# Fitting a nanobody to a helical face of ComF operon protein 2

A helical protein surface poses a chemical problem for any binder. Small and nonpolar side chains lie next to polar and charged ones, so the binder must cover the greasy parts while leaving each polar group with water or a suitable partner. Here that surface belongs to ComF operon protein 2 from Sporolactobacillus, possibly a single domain of it, and the binder is a 118-residue nanobody.

Target sequence: MIIHNMMEDAVKDILEKQWGNLSISCYCSECKMDVLAMSLNRLKPHYIRNRAGMMYTKANLMTEQSRATILTAIVESSKVVSAHPCHR

Starting nanobody: QVQLQESGGGLVQAGGSLRLSCAASGSISSAPYNGWYRQAPGKEREFVAAIVGDGVTLYADSVKGRFTISRDNAKNTVYLQMNSLKPEDTAVYYCAVLLNVGERNLYWGQGTQVTVSS

This is the structural model for those sequences.
Amino acid sequence: MIIHNMMEDAVKDILEKQWGNLSISCYCSECKMDVLAMSLNRLKPHYIRNRAGMMYTKANLMTEQSRATILTAIVESSKVVSAHPCHR
Amino acid sequence: QVQLQESGGGLVQAGGSLRLSCAASGSISSAPYNGWYRQAPGKEREFVAAIVGDGVTLYADSVKGRFTISRDNAKNTVYLQMNSLKPEDTAVYYCAVLLNVGERNLYWGQGTQVTVSS
């Protein structure tokens, strides 16, 4: 049995579409993953374990309210990563 | 609670420009999110542009380079400058605001029609 946080899919999709539009000091894949992780830590998770829960959670995550909250978290996270990039 | 009213829509020829305004009944100076969305007949509402936090602007790929979102906090107004308009930009345009990060409800305007003729 696998439990999956559907916010990972939602945040990743939005981040991919907006990545080039962010004002960030480094656009490497490691910095993108730092922004993704930090954004997820700012957001409430939506765990599911079956197909029916996946469809319901995906529909909820695609609302304009959820999108606004996710974009806000992404922008806030990008500022932190830009100031202190972790390229070790 | 805030009330939003869009204006500036209308009929325009392809290649033309329009500037949409979204006037807020209360202060939006500290709002973490202001956005523009659009909905064409028979289609789902789609994201157009947002101004986030202290002024970070984000755009849908379909409008990047043609549309500019801005906010005038003194006037409690958000703008969408639309240049190089195309027939596929025809839609009802809605402004939205998120007043607080902890609140999950967007406040929406009533919408303004933009029609771009070929």

All structures and binding outcomes described here are computed, not measured. Residues are numbered sequentially along each chain, not by an antibody scheme.

In the starting model, the nanobody's CDR2 loop meets target Q18, N21, L71, T72, V75 and K79. CDR1 reaches target A68 and L71, while CDR3 and part of the framework gather around target E64. Each design is built on the current lead, the best sequence so far, and compared with it.

## 1. P32K

P32K, in CDR1, is predicted to leave binding about the same. Proline only grazes target T72, and lysine grazes T72 and E76 without forming a salt bridge. The starting nanobody remains the current lead.

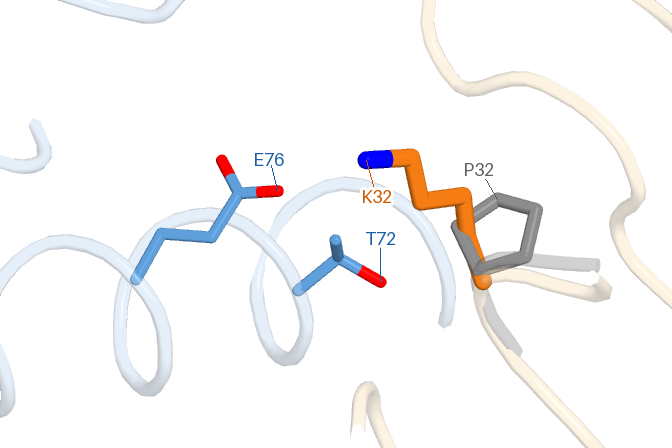
P32K near target T72 and E76, with the old side chain gray, the new one orange and target residues blue. Dashes in these pictures mark polar contacts in a single prediction; the text follows the consensus of the predictions, so the two can differ.

## 2. N105R

N105R, in CDR3, makes no appreciable difference to predicted binding. Asparagine brushes target Q65, whereas arginine finds no lasting partner and probably faces water. The mutation is not kept.

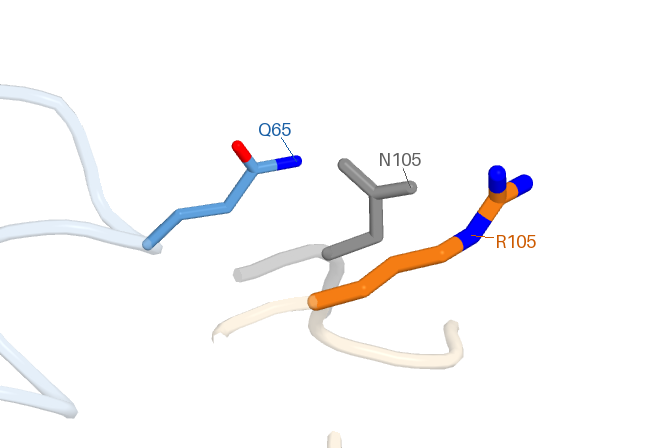
N105R near target Q65.

## 3. L58I

With L58I, in CDR2, predicted binding holds steady. Leucine rests against target Q18, N21 and L71, and isoleucine retains Q18 and L71. The two are alike in size and hydrophobicity, which may explain the tie. Leucine stays.

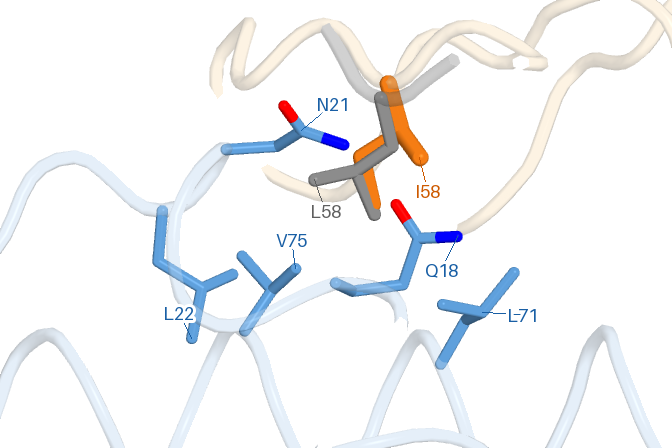
L58I with target Q18, N21, L22, L71 and V75.

## 4. L58H

L58H is predicted to diminish binding. The model cannot place this nanobody reliably, so there are no new contacts to read. A polar imidazole may be a poor substitute for leucine beside target L71, and the mutation is dropped.

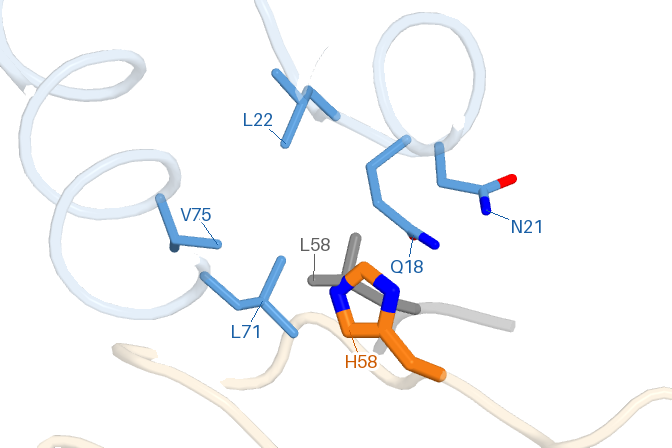
L58H alongside target Q18, N21, L22, L71 and V75.

## 5. L58F

L58F brings a predicted gain. Phenylalanine keeps target Q18 and L71, gives up N21, and extends to L22 and V75. Its broad, nonpolar ring plausibly fills this hydrophobic patch better than leucine does.

The rest of the interface shifts too. Binder P32 settles against target T72 and binder R104 against target K44, while binder Y33 and F47 lose target L71 and binder V52 loses target T72. This design becomes the current lead.

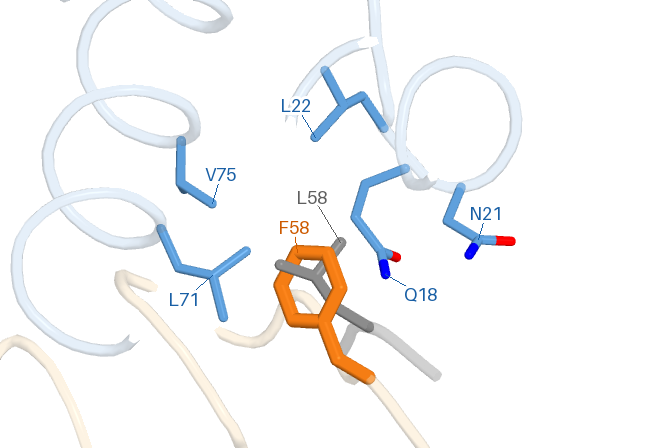
L58F among target Q18, N21, L22, L71 and V75.

## 6. F58Y

F58Y produces a large predicted loss, and no dependable binding geometry emerges. Tyrosine adds only a hydroxyl to the ring that lay against target Q18, L22, L71 and V75. That group may be crowded, or buried without a hydrogen-bond partner. Together with the histidine result, this suggests that being aromatic is not enough here. Phenylalanine stays.

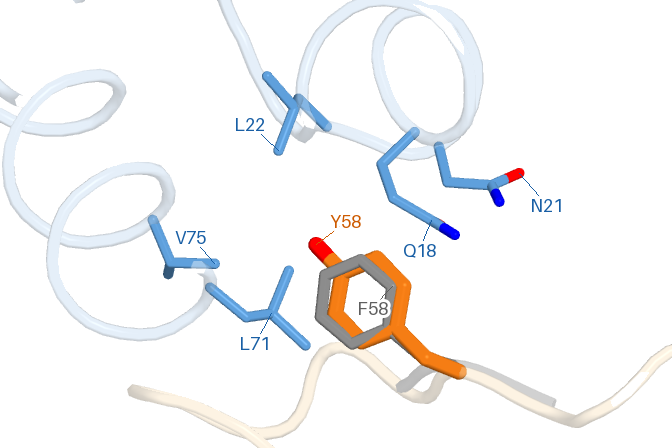
F58Y with target Q18, N21, L22, L71 and V75.

## 7. V52I

V52I, in CDR2, leaves predicted binding essentially unchanged. Valine contacts target V75, and the longer isoleucine also reaches L71 and T72. Elsewhere, binder L98 gains target T69 and binder R104 loses target K44. Wider contact does not always mean a better design, and valine is retained.

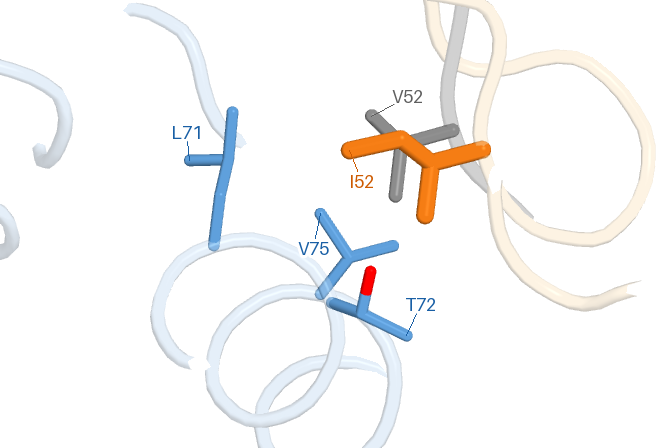
V52I beside target L71, T72 and V75.

## 8. V101I

V101I, in CDR3, is predicted to boost binding. Valine lies against target E76, whereas isoleucine sits on T69, T72 and A73. The methyl groups of threonine and alanine are likely better company for a hydrocarbon side chain than a glutamate is.

Binder R45 also forms a salt bridge with target E64, binder V52 regains target T72, and binder R104 leaves target K44. The current lead now carries L58F+V101I.

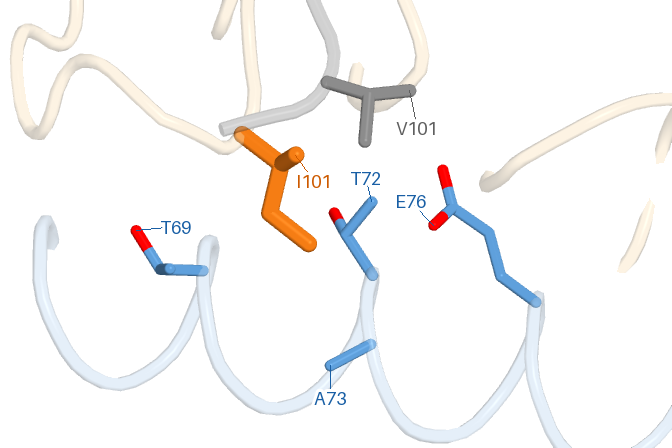
V101I with target T69, T72, A73 and E76.

## 9. Y33V+D54Y+L98H

Y33V+D54Y+L98H, spanning all three CDRs, is predicted to diminish binding sharply. The design has no trustworthy placement on the target. It removes the binder tyrosine resting on target A68 and the aspartate paired with target K79, and it swaps in histidine for a leucine that skims target A68, T69 and T72. Any of these could be responsible, and none is kept.

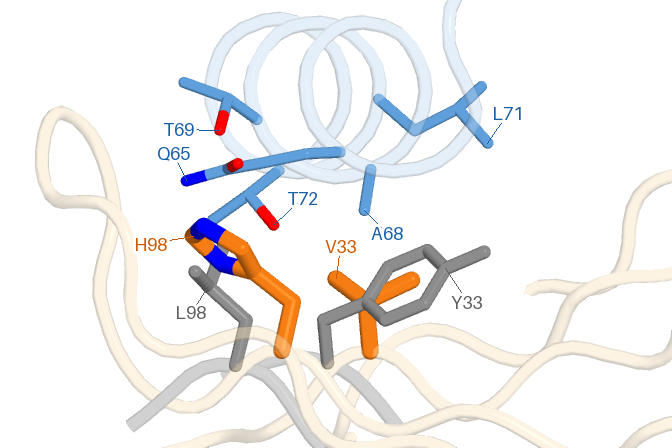
L98H and Y33V with target Q65, A68, T69, L71 and T72.

## 10. V52I

On the lead containing I101, V52I is predicted to be neutral. Valine already contacts target T72 and V75, so isoleucine adds only L71. The extra carbon seems to fit without contributing much, and valine stays.

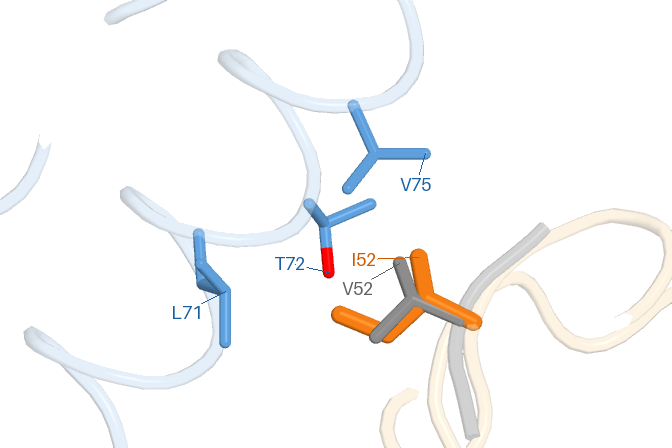
V52I next to target L71, T72 and V75.

## 11. Y33I+F58Q+R104L

Y33I+F58Q+R104L leads to a large predicted loss, with the nanobody's position left uncertain. Replacing binder F58 with polar glutamine is a reasonable suspect, given histidine and tyrosine at that position. However, the design also removes the binder's Y33 ring from target A68 and changes binder R104, which lightly meets target Q65 and T69. The effects cannot be separated, and the current lead stands.

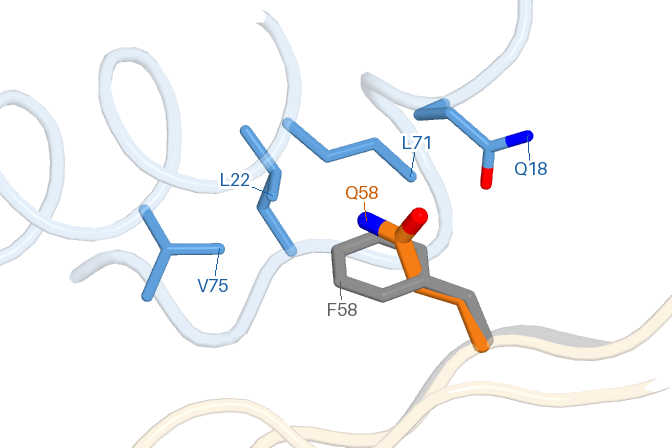
F58Q, laid onto the earlier design's pose, with target Q18, L22, L71 and V75.

## 12. L98D

L98D, in CDR3, is predicted to diminish binding. Leucine lightly touches target A68, T69 and T72, while aspartate brushes only A68. Binder I101 also loses target A73, although binder F47 gains target R67 and binder K64 hydrogen-bonds to target N21. A carboxylate is costly to pull out of water, and this uncharged stretch of helix probably offers little in return. Leucine is retained.

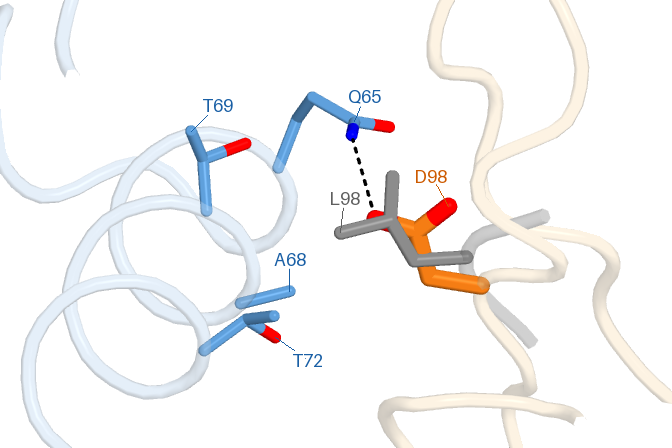
L98D near target Q65, A68, T69 and T72.

## 13. V56W

Predicted binding is about level after V56W, in CDR2. Valine contacts only target V75, whereas tryptophan spreads across L22, S23, V75, S78 and K79. The contacts do not explain why this larger footprint brings no benefit. The mutation is not carried forward.

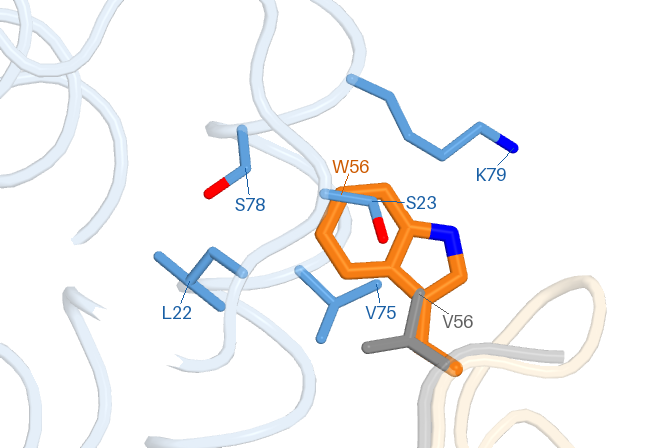
V56W with target L22, S23, V75, S78 and K79.

## 14. Y33F

Y33F, in CDR1, gives a predicted loss. Both rings rest on target A68, but the salt bridge from binder R45 to target E64 disappears, as does the contact of binder V52 with target T72. The hydroxyl may help set the nanobody's orientation, although no hydrogen bond from it to the target is evident. Tyrosine stays.

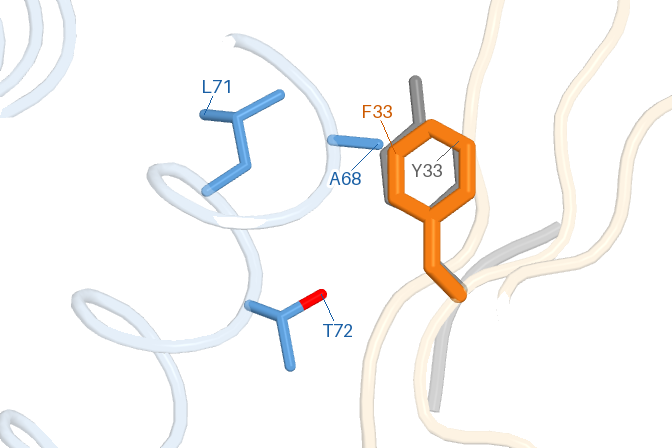
Y33F beside target A68, L71 and T72.

## 15. P32R+D54E+L106N

P32R+D54E+L106N is predicted to diminish binding. Binder R32 trades proline's contact with target T72 for a salt bridge to E76, and binder E54 preserves the bridge to target K79. In CDR3, asparagine only skims target E64, Q65 and A68, where leucine sat snugly. Binder R45 also loses target E64.

An exposed salt bridge may not make up for looser packing, but no single mutation can be blamed. All three are discarded.

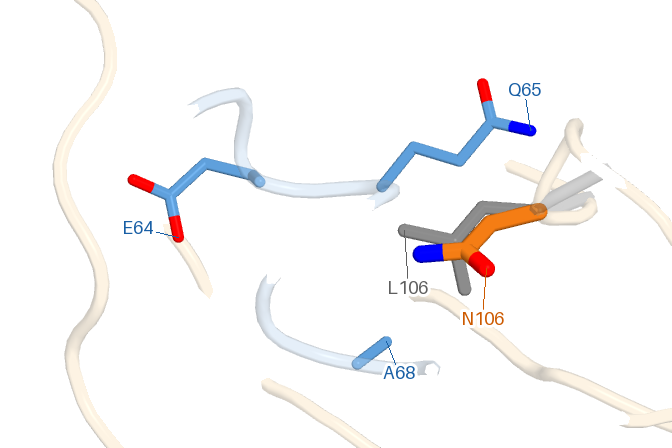
L106N with target E64, Q65 and A68.

## 16. G55D+R104P+N105R

G55D+R104P+N105R is predicted to boost binding. In CDR2, glycine had no lasting contact, and the new D55 takes over the salt bridge to target K79 from binder D54. In CDR3, R104 only grazed target Q65 and T69, whereas P104 lies against T69 and makes a backbone hydrogen bond with Q65. Binder R105 brushes target Q65, which asparagine no longer reached.

Binder L106 also gains a backbone hydrogen bond to target Q65, and binder L98 closes onto target T69. Proline may hold the loop in a favorable shape, but the gain belongs to the set, and N105R alone was neutral on the starting nanobody. All three join the current lead.

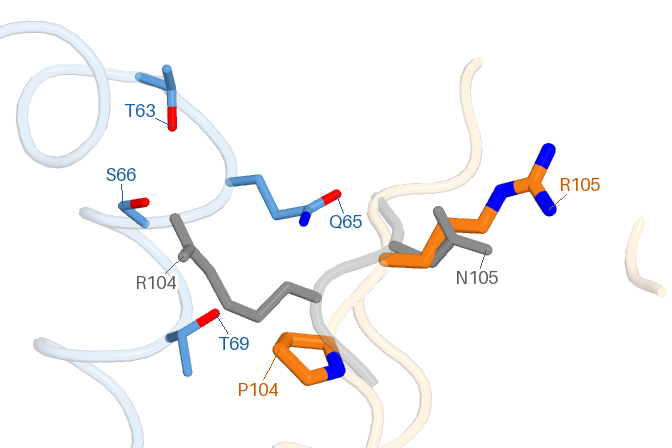
R104P and N105R with target T63, Q65, S66 and T69.

## 17. V52I

In this background, V52I yields neither a predicted gain nor a loss. Valine now reaches target L71, T72 and V75, the same residues as isoleucine. Either side chain appears adequate, and valine remains.

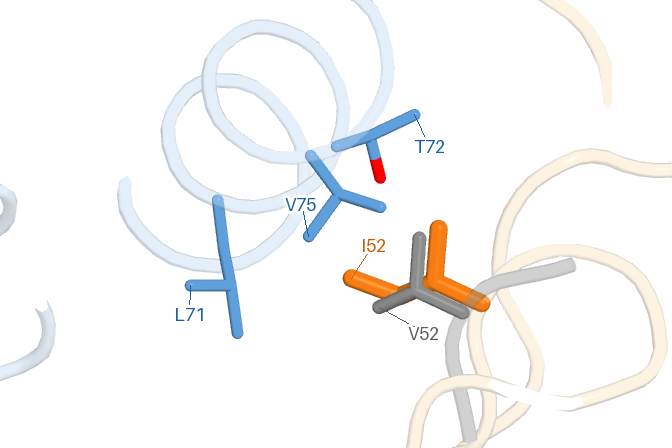
V52I with target L71, T72 and V75.

## 18. V56D

V56D has little effect on predicted binding. Aspartate keeps valine's contact with target V75 and adds a salt bridge to K79. That lysine already pairs with binder D55, so another acid may have little to add. Since tryptophan is also tolerated, position 56 probably lies at an open edge of the interface. The current lead is unchanged.

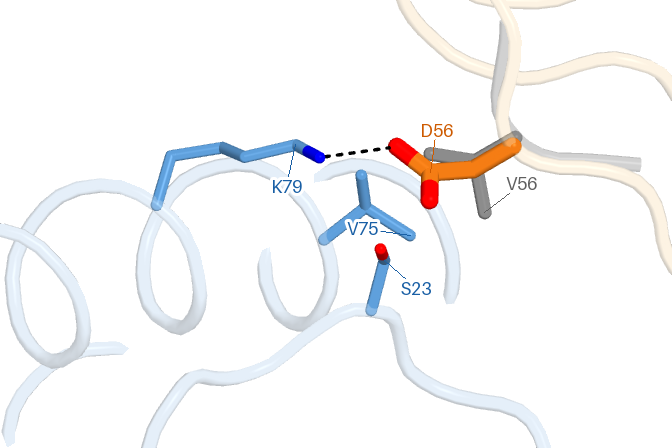
V56D near target S23, V75 and K79.

## 19. V52K

V52K causes a large predicted loss, and the model no longer settles on a binding arrangement. Valine sits against target L71, T72 and V75, where lysine would probably bury a long, charged side chain in a largely nonpolar spot. The mutation is rejected.

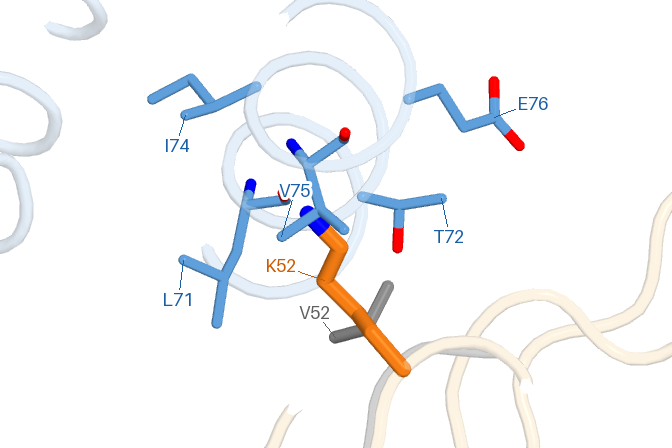
V52K, laid onto the earlier design's pose, with target L71, T72, I74, V75 and E76.

## The resulting nanobody

The best design overall is design 16, carrying G55D+L58F+V101I+R104P+N105R. It shows a large predicted gain over the starting nanobody, though confidence in its modelled interface is only moderate.

Final sequence: QVQLQESGGGLVQAGGSLRLSCAASGSISSAPYNGWYRQAPGKEREFVAAIVGDDVTFYADSVKGRFTISRDNAKNTVYLQMNSLKPEDTAVYYCAVLLNIGEPRLYWGQGTQVTVSS

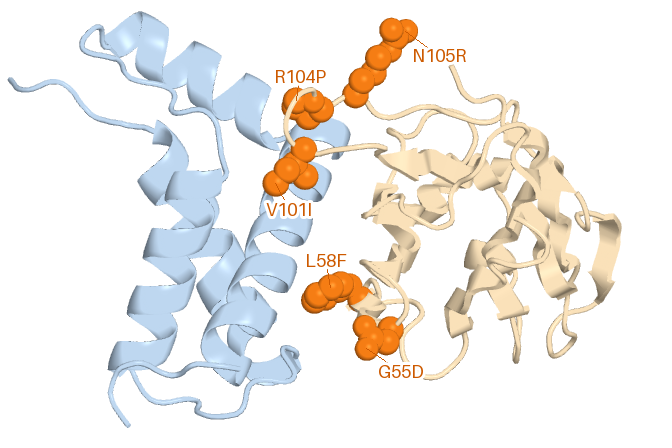
The whole final complex, with the target pale blue, the binder pale orange and side chains that differ from the start as orange spheres.

## What this target wants from a binder

The predictions favor a nonpolar center. Binder position 58 does best with phenylalanine against target Q18, L22, L71 and V75, and position 52 takes valine or isoleucine beside it. Further along the target helix, they favor isoleucine at binder 101 over target T69, T72 and A73, leucine at 98 against T69, and tyrosine at 33 on A68.

Polar contacts flank this center. At one end, an acidic CDR2 residue pairs with target K79. At the other, binder R45 pairs with target E64, which binder Y37, L106 and W108 also contact, while binder P104 and L106 make backbone hydrogen bonds with target Q65. D55, P104 and R105 are supported only as a set.

The predictions argue against histidine or tyrosine at binder 58, lysine at 52, aspartate at 98 and phenylalanine at 33. Position 56 is permissive, but neither extra bulk nor an extra salt bridge there improves predicted binding.